The target is a bacterial ketohydroxyglutarate aldolase.

Target sequence: MVNINITVDPEHVSTVADVADALRARGMQVEQVLQMGFITGSAPDDSLPALKSVHGVQSVDEDRGYRLPPPAADIQ

Starting antibody Fv, with VH and VL each numbered sequentially: VH: QVQLVQSGAEVKKPGASVKVSCKAFGYTFTDSFIHWVRQAPGQGLEWVGWIGPEDGDTNYAQKFQGRVTMTRDTSISTAYMELSRLRSDDTAVYYCARKEIAPLYYDIWGQGTMVTVSS VL: DIQMTQSPSSVSASVGDRVTIACRASESVNNFLNWYQQRPGKAPQLLIYAASSLHSGVPSRFSGSGSGTDFTLTINSLQPEDFATYYCQQISDSPKTFGGGTKLEIK

Modelled complex:
């Protein structure tokens, strides 16, 4: 399981709960659904493409706070 | 209609490398991760790693780190697994498998590629 | 890495018997647990996904249960075609580890 942050398209912020339901169906363990269009939780690392394909998802970002120091290279 | 077709059996000597191909048919190749799983004769299943075909990102089991390289060519919907510095305990059938977007499982497996490493 | 311990390693049973196969994870995998059947000389085939969901086309005599760390596959009323090896796999974390397998012999 990796920790992830979902950014919802501005056009879908009013339906953020529906986006969250679709993410759950694709294996996301949803922790928070924020009315500002952010959804937090965790998922298997190989599920990120499935989550990115959900209608209304703008981006899927892995929270790497434990392994971050430097640049875009895969140093973790 | 949906299938994964793997390259043919290989016989290699210790110290050599092998590259197995896995060609996808009947679905959008970049929508699903390809996982590689091997099975030595008479033994269980062993996960080798995955490749995300859209960006080419990979994750390998620690046992294979430094010896395995997974690549893909999206123009021909094909994933590859290359294993270097072969030894006799690398003798196995190597499978590729597609992970279904939802639900989360391997719903399509390739037919397997026998790799034999002998002197 | 999450270790998957599968038991028994083999079982001998008669047609019509009920068989239960256990799978234990070294840490929680929630419901990210699959069961596969592998016949000799063939690729594995999915039986159960998400711990308890039956894959399309799989006979209803197969069922899965459990969550977290302890899981079971149950085969009710064994048929001759159920002779195979059965594997659990966790898909929560990479590496996506398999159990050691259970060889089911029908006798």
């Amino acid at each position: 399981m990796v920790n992830i942050n979902i950014t919802v398209d501005p056009e879908h912020v009013s339906t953020v709960a529906d986006v969250a339901d679709a993410l759950r169906a694709r294996g996301m363990q949803v922790e928070q659904v924020l009315q500002m269009g952010f959804i937090t939780g965790s998922a298997p690392d190989d599920s990120l493409p499935a989550l990115k394909s959900v209608h209304g998802v703008q981006s899927v970002d892995e929270d790497r706070g434990y392994r971050l120091p430097p640049p875009a290279a895969d140093i973790q | 209609q949906v299938q994964l077709v793997q390259s043919g059996a290989e016989v290699k000597k210790p110290g050599a490398s092998v590259k197995v191909s896995c060609k996808a048919f009947g679905y959008t190749f970049t929508d699903s991760f390809i996982h590689w799983v091997r099975q030595a004769p008479g033994q269980g299943l062993e996960w080798v790693g995955w490749i995300g075909p859209e960006d080419g990102d990979t994750n390998y089991a620690q046992k294979f780190q430094g010896r395995v390289t997974m690549t893909r060519d999206t123009s021909i919907s094909t994933a590859y697994m290359e294993l270097s510095r072969l030894r006799s305990d690398d003798t196995a059938v190597y499978y590729c498998a597609r992970k279904e977007i939802a639900p989360l499982y391997y719903d399509i497996w390739g037919q397997g590629t026998m790799v034999t490493v002998s002197s | 890495d999450i270790q998957m311990t599968q038991s028994p390693s083999s079982v001998s049973a008669s047609v019509g018997d009920r068989v239960t196969i256990a799978c234990r994870a070294s840490e929680s995998v929630n419901n990210f647990l699959n069961w596969y059947q592998q016949r000799p000389g063939k690729a594995p085939q999915l039986l159960i996904y998400a711990a308890s969901s039956l894959h399309s086309g799989v006979p209803s005599r197969f069922s899965g249960s459990g969550s977290g760390t302890d899981f079971t596959l149950t085969i009710n009323s064994l048929q001759p075609e159920d002779f195979a090896t059965y594997y659990c796999q966790q898909i929560s974390d990479s590496p996506k580890t398999f159990g050691g397998g259970t060889k089911l012999e029908i006798k």

Every structure and binding outcome here is a computed prediction, not a measurement.

How does predicted affinity respond to VH Ala102→Trp and VL Phe32→Leu? The alanine grazes target Ala25 and Arg26, while the phenylalanine rests against target Met1, Gly27, Gln29 and Pro44.

Result: Predicted affinity holds steady, and the starting design remains the parent. The pose shifts, with tryptophan settling against target Ala25 and Arg26 and leucine keeping only Pro44. Gain and loss may cancel.

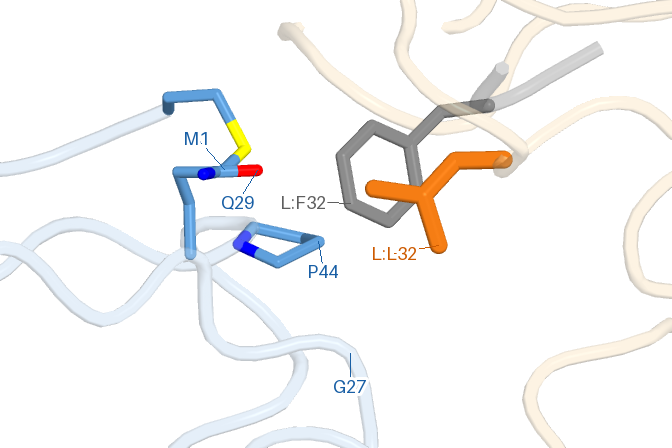
VL Phe32→Leu, with the old side chain gray, the new one orange, and target Met1, Gly27, Gln29 and Pro44 blue. Throughout, dashed lines are the polar contacts of just the one model drawn; the text follows the consensus of the predictions, so the two can differ.

Do VH Phe33→Asn and VH His35→Phe cost any binding? Phe33 lies against target Asp46 and Pro49, and the histidine touches and hydrogen-bonds to that aspartate.

Result: Yes, predicted binding drops. No reliable pose emerges, so blaming the lost packing or hydrogen bond is conjecture.

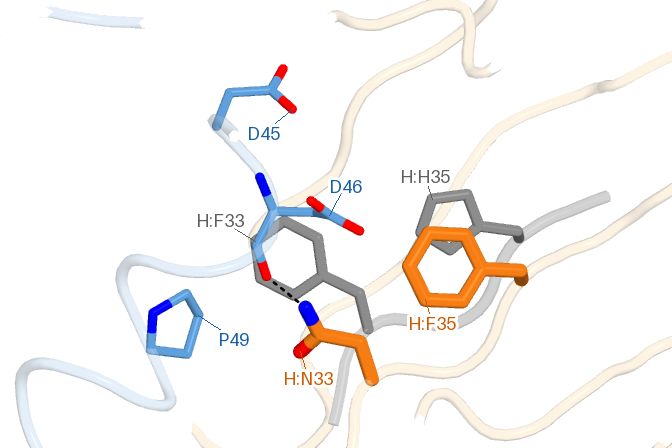
VH Phe33→Asn and VH His35→Phe with target Asp45, Asp46 and Pro49.

True or false: VH Ile101→Tyr with VL Ser92→Leu makes a weaker binder? The isoleucine contacts target Ala50. The serine sits against target Met1, their backbones hydrogen-bonded.

Result: True, it is predicted to be far weaker. Larger side chains may crowd the interface, but the pose is too uncertain to tell.

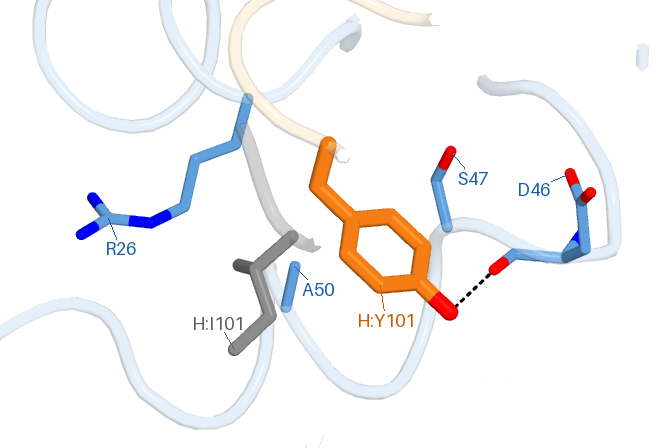
VH Ile101→Tyr with target Arg26, Asp46, Ser47 and Ala50.

Do VH Lys99→Phe and VL Lys96→Tyr help or harm? Both lysines form salt bridges with target Asp46, and the VL lysine also pairs with target Asp45.

Result: They harm predicted binding greatly. The candidate cannot be placed with confidence, plausibly because the acidic loop loses its positive partners.

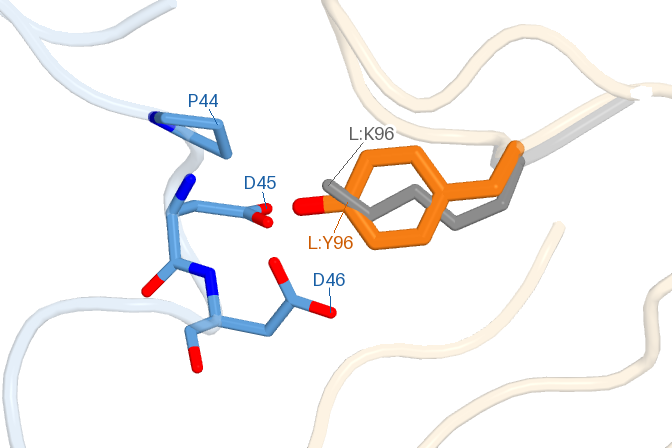
VL Lys96→Tyr, laid onto the parent's pose, with target Pro44, Asp45 and Asp46.

Any binding penalty from VH Gly52→Tyr and VL Asn30→Tyr? The glycine has no consistent contact, and the asparagine only brushes target Met1 and Gln29.

Result: None; the prediction is a bonus, and this candidate becomes the parent. VH Tyr52 reaches target Pro49, while VL Tyr30 lies against target Met1 and Gln29. The rings probably cover underused surface, though their contributions cannot be separated.

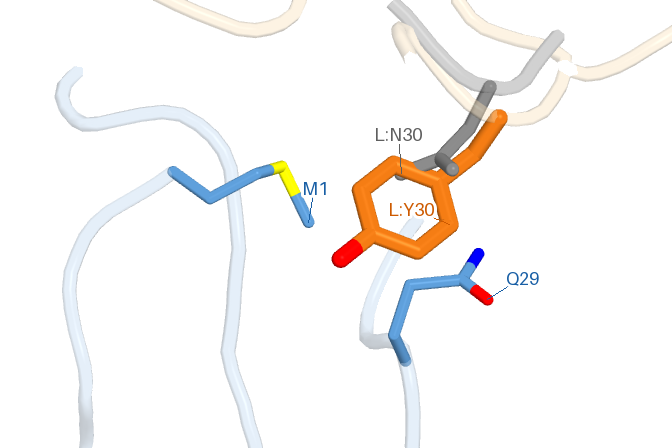
VL Asn30→Tyr with target Met1 and Gln29.

What happens to predicted affinity with VH Tyr52→Leu and VL Ser94→Thr? The tyrosine covers target Pro49, and the serine hydrogen-bonds to target Asp45.

Result: Predicted affinity falls. Threonine keeps the hydrogen bond, but leucine scarcely reaches the proline. Lost ring packing is a likely cause, even though VH Ile101 now meets that proline.

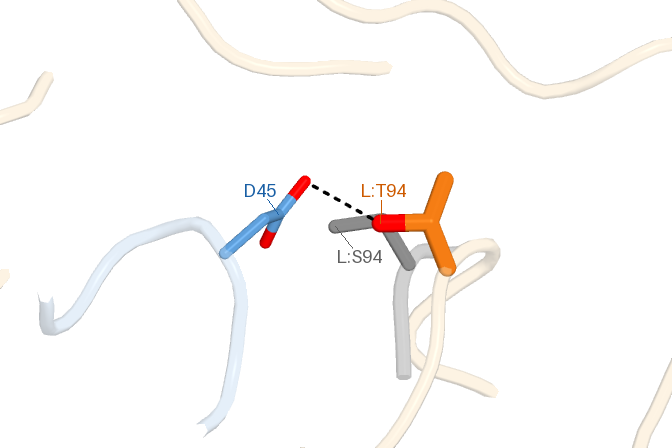
VL Ser94→Thr with target Asp45.

Is there a binding cost to VH Pro103→Glu and VL Ser92→Ala? The proline rests on target Arg26 and Ser47, and the serine holds target Met1 through packing and a backbone hydrogen bond.

Result: No, predicted binding improves, making this the new parent. Alanine preserves the serine's contacts, while glutamate finds no lasting partner. VH Lys99 trades its salt bridge with target Asp46 for a hydrogen bond to that residue's backbone, VH Trp50 leaves the same aspartate, and VH Ile101 gains target Pro49. The benefit may be indirect.

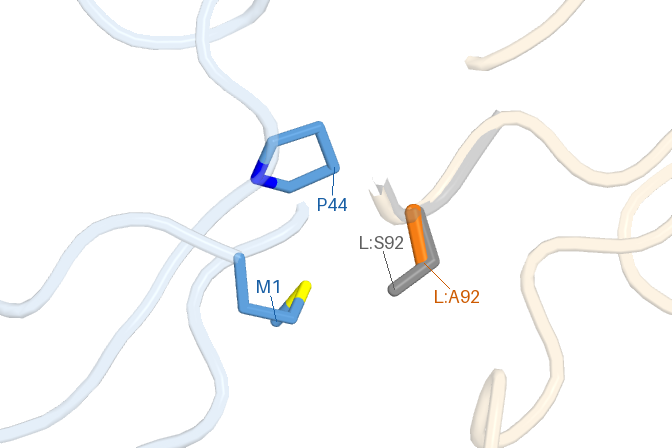
VL Ser92→Ala with target Met1 and Pro44.

True or false: VL Tyr30→Phe plus VL Ser94→Asp weakens binding? The tyrosine contacts target Met1 and Gln29, and the serine bonds to target Asp45.

Result: True, modelled binding weakens. Phenylalanine keeps the packing, but the new aspartate sits near target Asp45, which loses its hydrogen bond from VH Asn59. Repulsion between like charges is the likely problem.

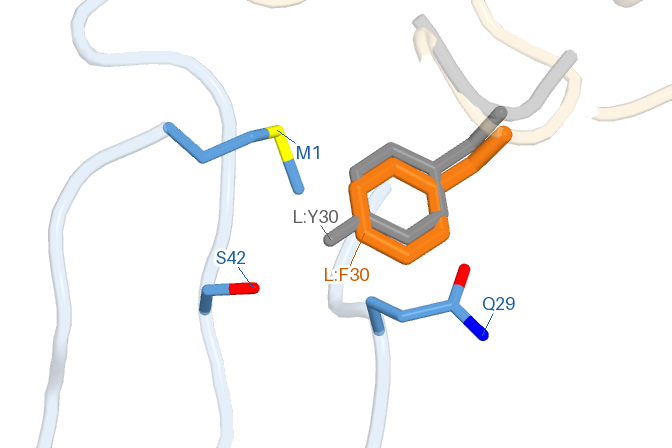
VL Tyr30→Phe with target Met1, Gln29 and Ser42.

Are VH His35→Tyr and VL Phe32→Tyr a help or a hindrance? The histidine hydrogen-bonds to target Asp46, and the phenylalanine spans target Met1, Gly27, Gln29 and Pro44.

Result: Neither, really, in the prediction, so the parent stays. Both tyrosines preserve the old contacts, and VL Tyr32 adds hydrogen bonds to target Gln29 and the Gly27 backbone. These may merely replace bonds to water, or be offset as VH Ile101 loses target Ala50.

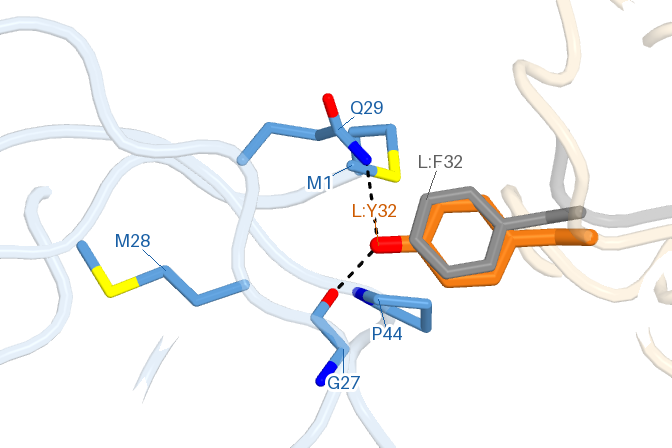
VL Phe32→Tyr with target Met1, Gly27, Gln29 and Pro44.

Do VH Ala102→Asp and VL Ser94→Arg carry a penalty? The alanine skims target Arg26 and Ala50, while the serine hydrogen-bonds to target Asp45.

Result: Yes, a predicted penalty. The aspartate forms a salt bridge with target Arg26, as does the arginine with target Asp45. However, VH Asn59 loses its bond to that Asp45, and VH Ile101 leaves target Ala50. The charge pairs apparently fail to repay the disruption.

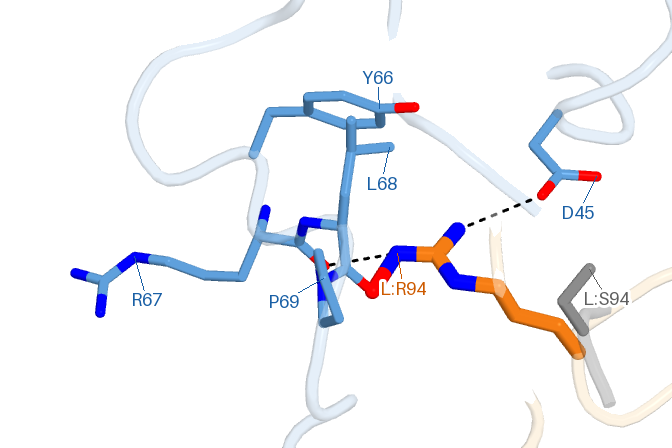
VL Ser94→Arg, with the parent laid onto the new pose, beside target Asp45 and Tyr66 through Pro69.

Where does predicted affinity go with VH Lys99→Gln and VL Tyr30→Asn? The lysine touches target Asp46 and bonds to its backbone. The tyrosine covers target Met1 and Gln29.

Result: Predicted affinity falls. Glutamine keeps the lysine's contacts, but asparagine hardly reaches the tyrosine's partners. VH His35 loses its hydrogen bond, and VH Ile101 and VL Phe32 lose some packing. Together these losses probably outweigh a new contact between VH Leu104 and target Pro44.

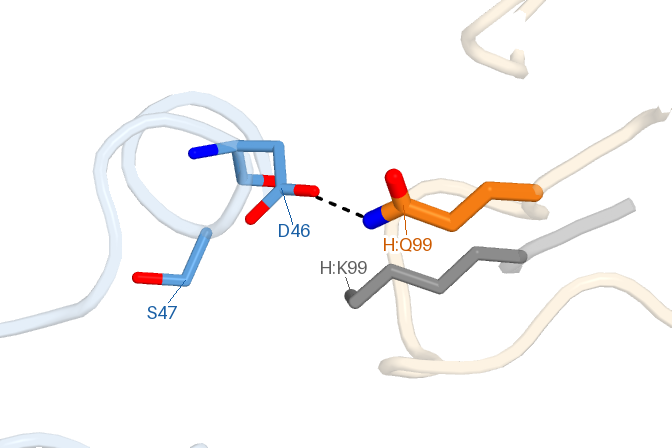
VH Lys99→Gln with target Asp46 and Ser47.

Do we give up binding with VH Phe33→Asn and VL Tyr30→Thr? The phenylalanine meets target Asp46 and Pro49, and the tyrosine meets target Met1 and Gln29.

Result: Yes, the predicted loss is large. Asparagine bonds to the backbone of target Asp46, and threonine only grazes target Gln29. Neighbours rearrange, with VH Trp50 losing its hydrogen bond and VH Ile101 leaving target Pro49, although VH Lys99 regains its salt bridge. New polar contacts seem poor compensation for the rings.

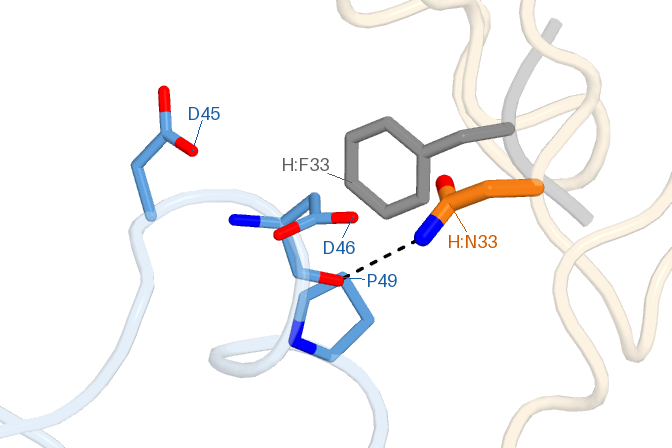
VH Phe33→Asn with target Asp45, Asp46 and Pro49.

True or false: VH Tyr52→Ile with VH Asn59→His loosens binding? The tyrosine leans on target Pro49, and the asparagine hydrogen-bonds to target Asp45.

Result: True, computed binding is weaker. Isoleucine makes no stable contact, and histidine only brushes the aspartate. As with leucine earlier, a branched side chain may cover the proline less well than a flat ring.

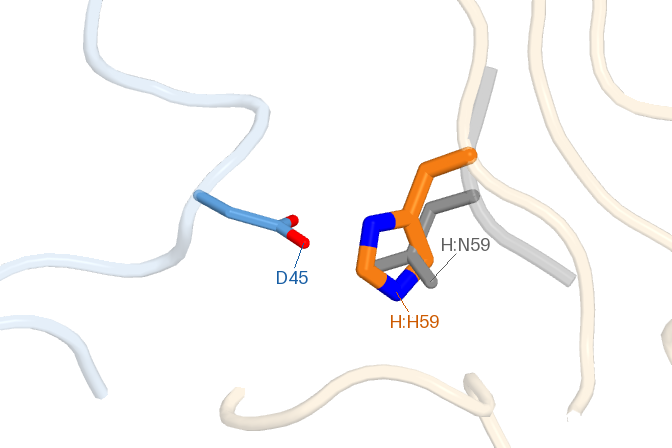
VH Asn59→His with target Asp45.

Does pairing VH Asn59→Leu with VL Asp93→Ser help or harm? The old residues hydrogen-bond to target Asp45 and the backbone of target Met1, respectively.

Result: Neither; predicted binding barely moves, and the parent stays. Serine keeps the backbone bond, while leucine only skims the aspartate. The VH Asn59 bond thus looks dispensable, which points to VH Tyr52 as the previous candidate's more important loss.

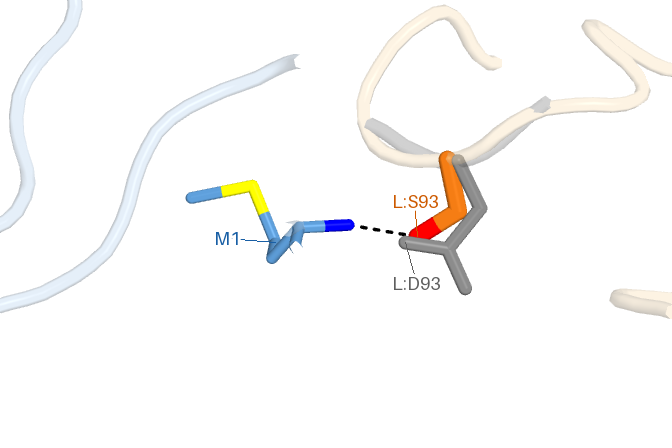
VL Asp93→Ser with target Met1.

Any penalty for VH Phe33→Met and VL Ala92→Gly? The phenylalanine contacts target Asp46 and Pro49, while the alanine touches target Met1 and shares a backbone hydrogen bond with it.

Result: Yes, predicted binding suffers. Methionine keeps the ring's partners, and glycine keeps the bond but loses the packing. That gap, a floppier loop or the missing ring could be responsible, despite VH Trp50 and VH Lys99 regaining interactions with target Asp46.

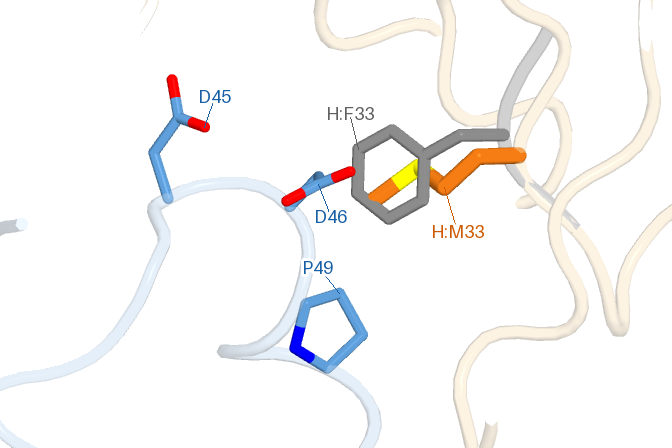
VH Phe33→Met with target Asp45, Asp46 and Pro49.

How do VL His55→Tyr and VL Ile91→Ser change predicted affinity? The histidine has no persistent target contact, and the isoleucine just brushes target Pro44.

Result: Predicted affinity rises, and this candidate becomes the parent. Tyrosine also lacks a steady partner, and serine only grazes target Pro44 and Asp46. Elsewhere, VH Leu104 settles against target Pro44 and VH Trp50 against target Asp46, while VL Phe32 leaves target Gln29. The mutated residues' own contacts do not explain the gain, which may come from neighbours repacking.

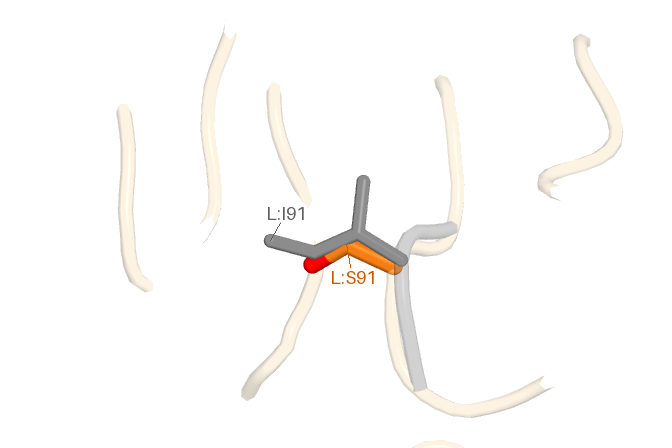
VL Ile91→Ser, with the parent laid onto the new pose and no target residue close enough to draw.

Do VL Phe32→Arg and VL Ser94→Gly cost anything? The phenylalanine lies against target Met1, Gly27 and Pro44, and the serine hydrogen-bonds to target Asp45.

Result: Yes, predicted binding drops sharply, and no dependable pose remains. Arginine may suit this largely nonpolar patch poorly, and glycine has no hydroxyl to offer the aspartate.

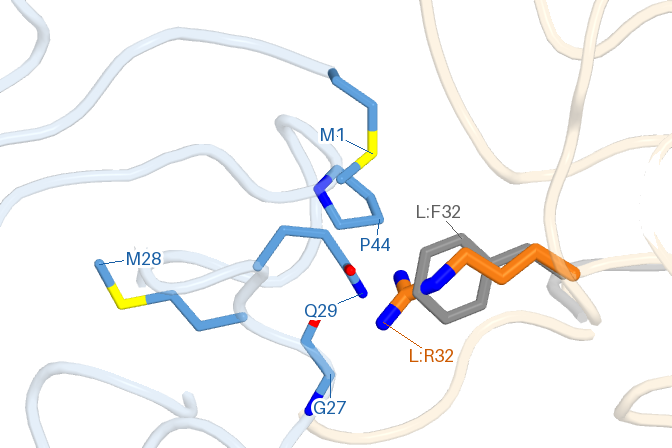
VL Phe32→Arg, laid onto the parent's pose, with target Met1, Gly27, Gln29 and Pro44.

The best design carries VH Gly52→Tyr and Pro103→Glu, with VL Asn30→Tyr, His55→Tyr, Ile91→Ser and Ser92→Ala. It is predicted to bind far better than the start, through a confidently modelled interface.

Final sequence: VH: QVQLVQSGAEVKKPGASVKVSCKAFGYTFTDSFIHWVRQAPGQGLEWVGWIYPEDGDTNYAQKFQGRVTMTRDTSISTAYMELSRLRSDDTAVYYCARKEIAELYYDIWGQGTMVTVSS VL: DIQMTQSPSSVSASVGDRVTIACRASESVYNFLNWYQQRPGKAPQLLIYAASSLYSGVPSRFSGSGSGTDFTLTINSLQPEDFATYYCQQSADSPKTFGGGTKLEIK

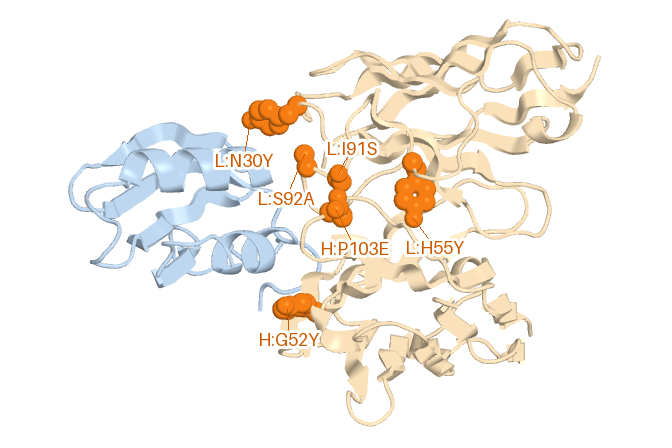
The final complex, with the target pale blue, the binder pale orange and side chains that differ from the start as orange spheres.

What does this target want from a binder? Mutations come in pairs here, so lessons about single positions are inferences. Around target Asp45 and Asp46, the predictions favor lysines at VH 99 and VL 96, supported by hydrogen bonds from VH His35, VH Trp50 and VL Ser94. Tyrosine appears acceptable at VH 35, and VH Asn59 looks replaceable.

On either side of those aspartates, they favor aromatic packing: VH Phe33 and VH Tyr52 against target Pro49, VL Tyr30 against target Met1 and Gln29, and phenylalanine or tyrosine at VL 32 against target Met1, Gly27 and Pro44. VH Ile101 and VH Leu104 add nonpolar contact with the target's prolines. Small residues suit VL 91 and VL 92, where serine may leave neighbours room and alanine holds target Met1.

The predictions argue against removing both lysines, trading the rings at VH 33, VH 52 or VL 30 for nonaromatic side chains, and placing a negative charge beside target Asp45. Every candidate that replaces VL Ser94 fares worse, even one that adds salt bridges, so extra polar contacts alone are no guarantee of better predicted binding.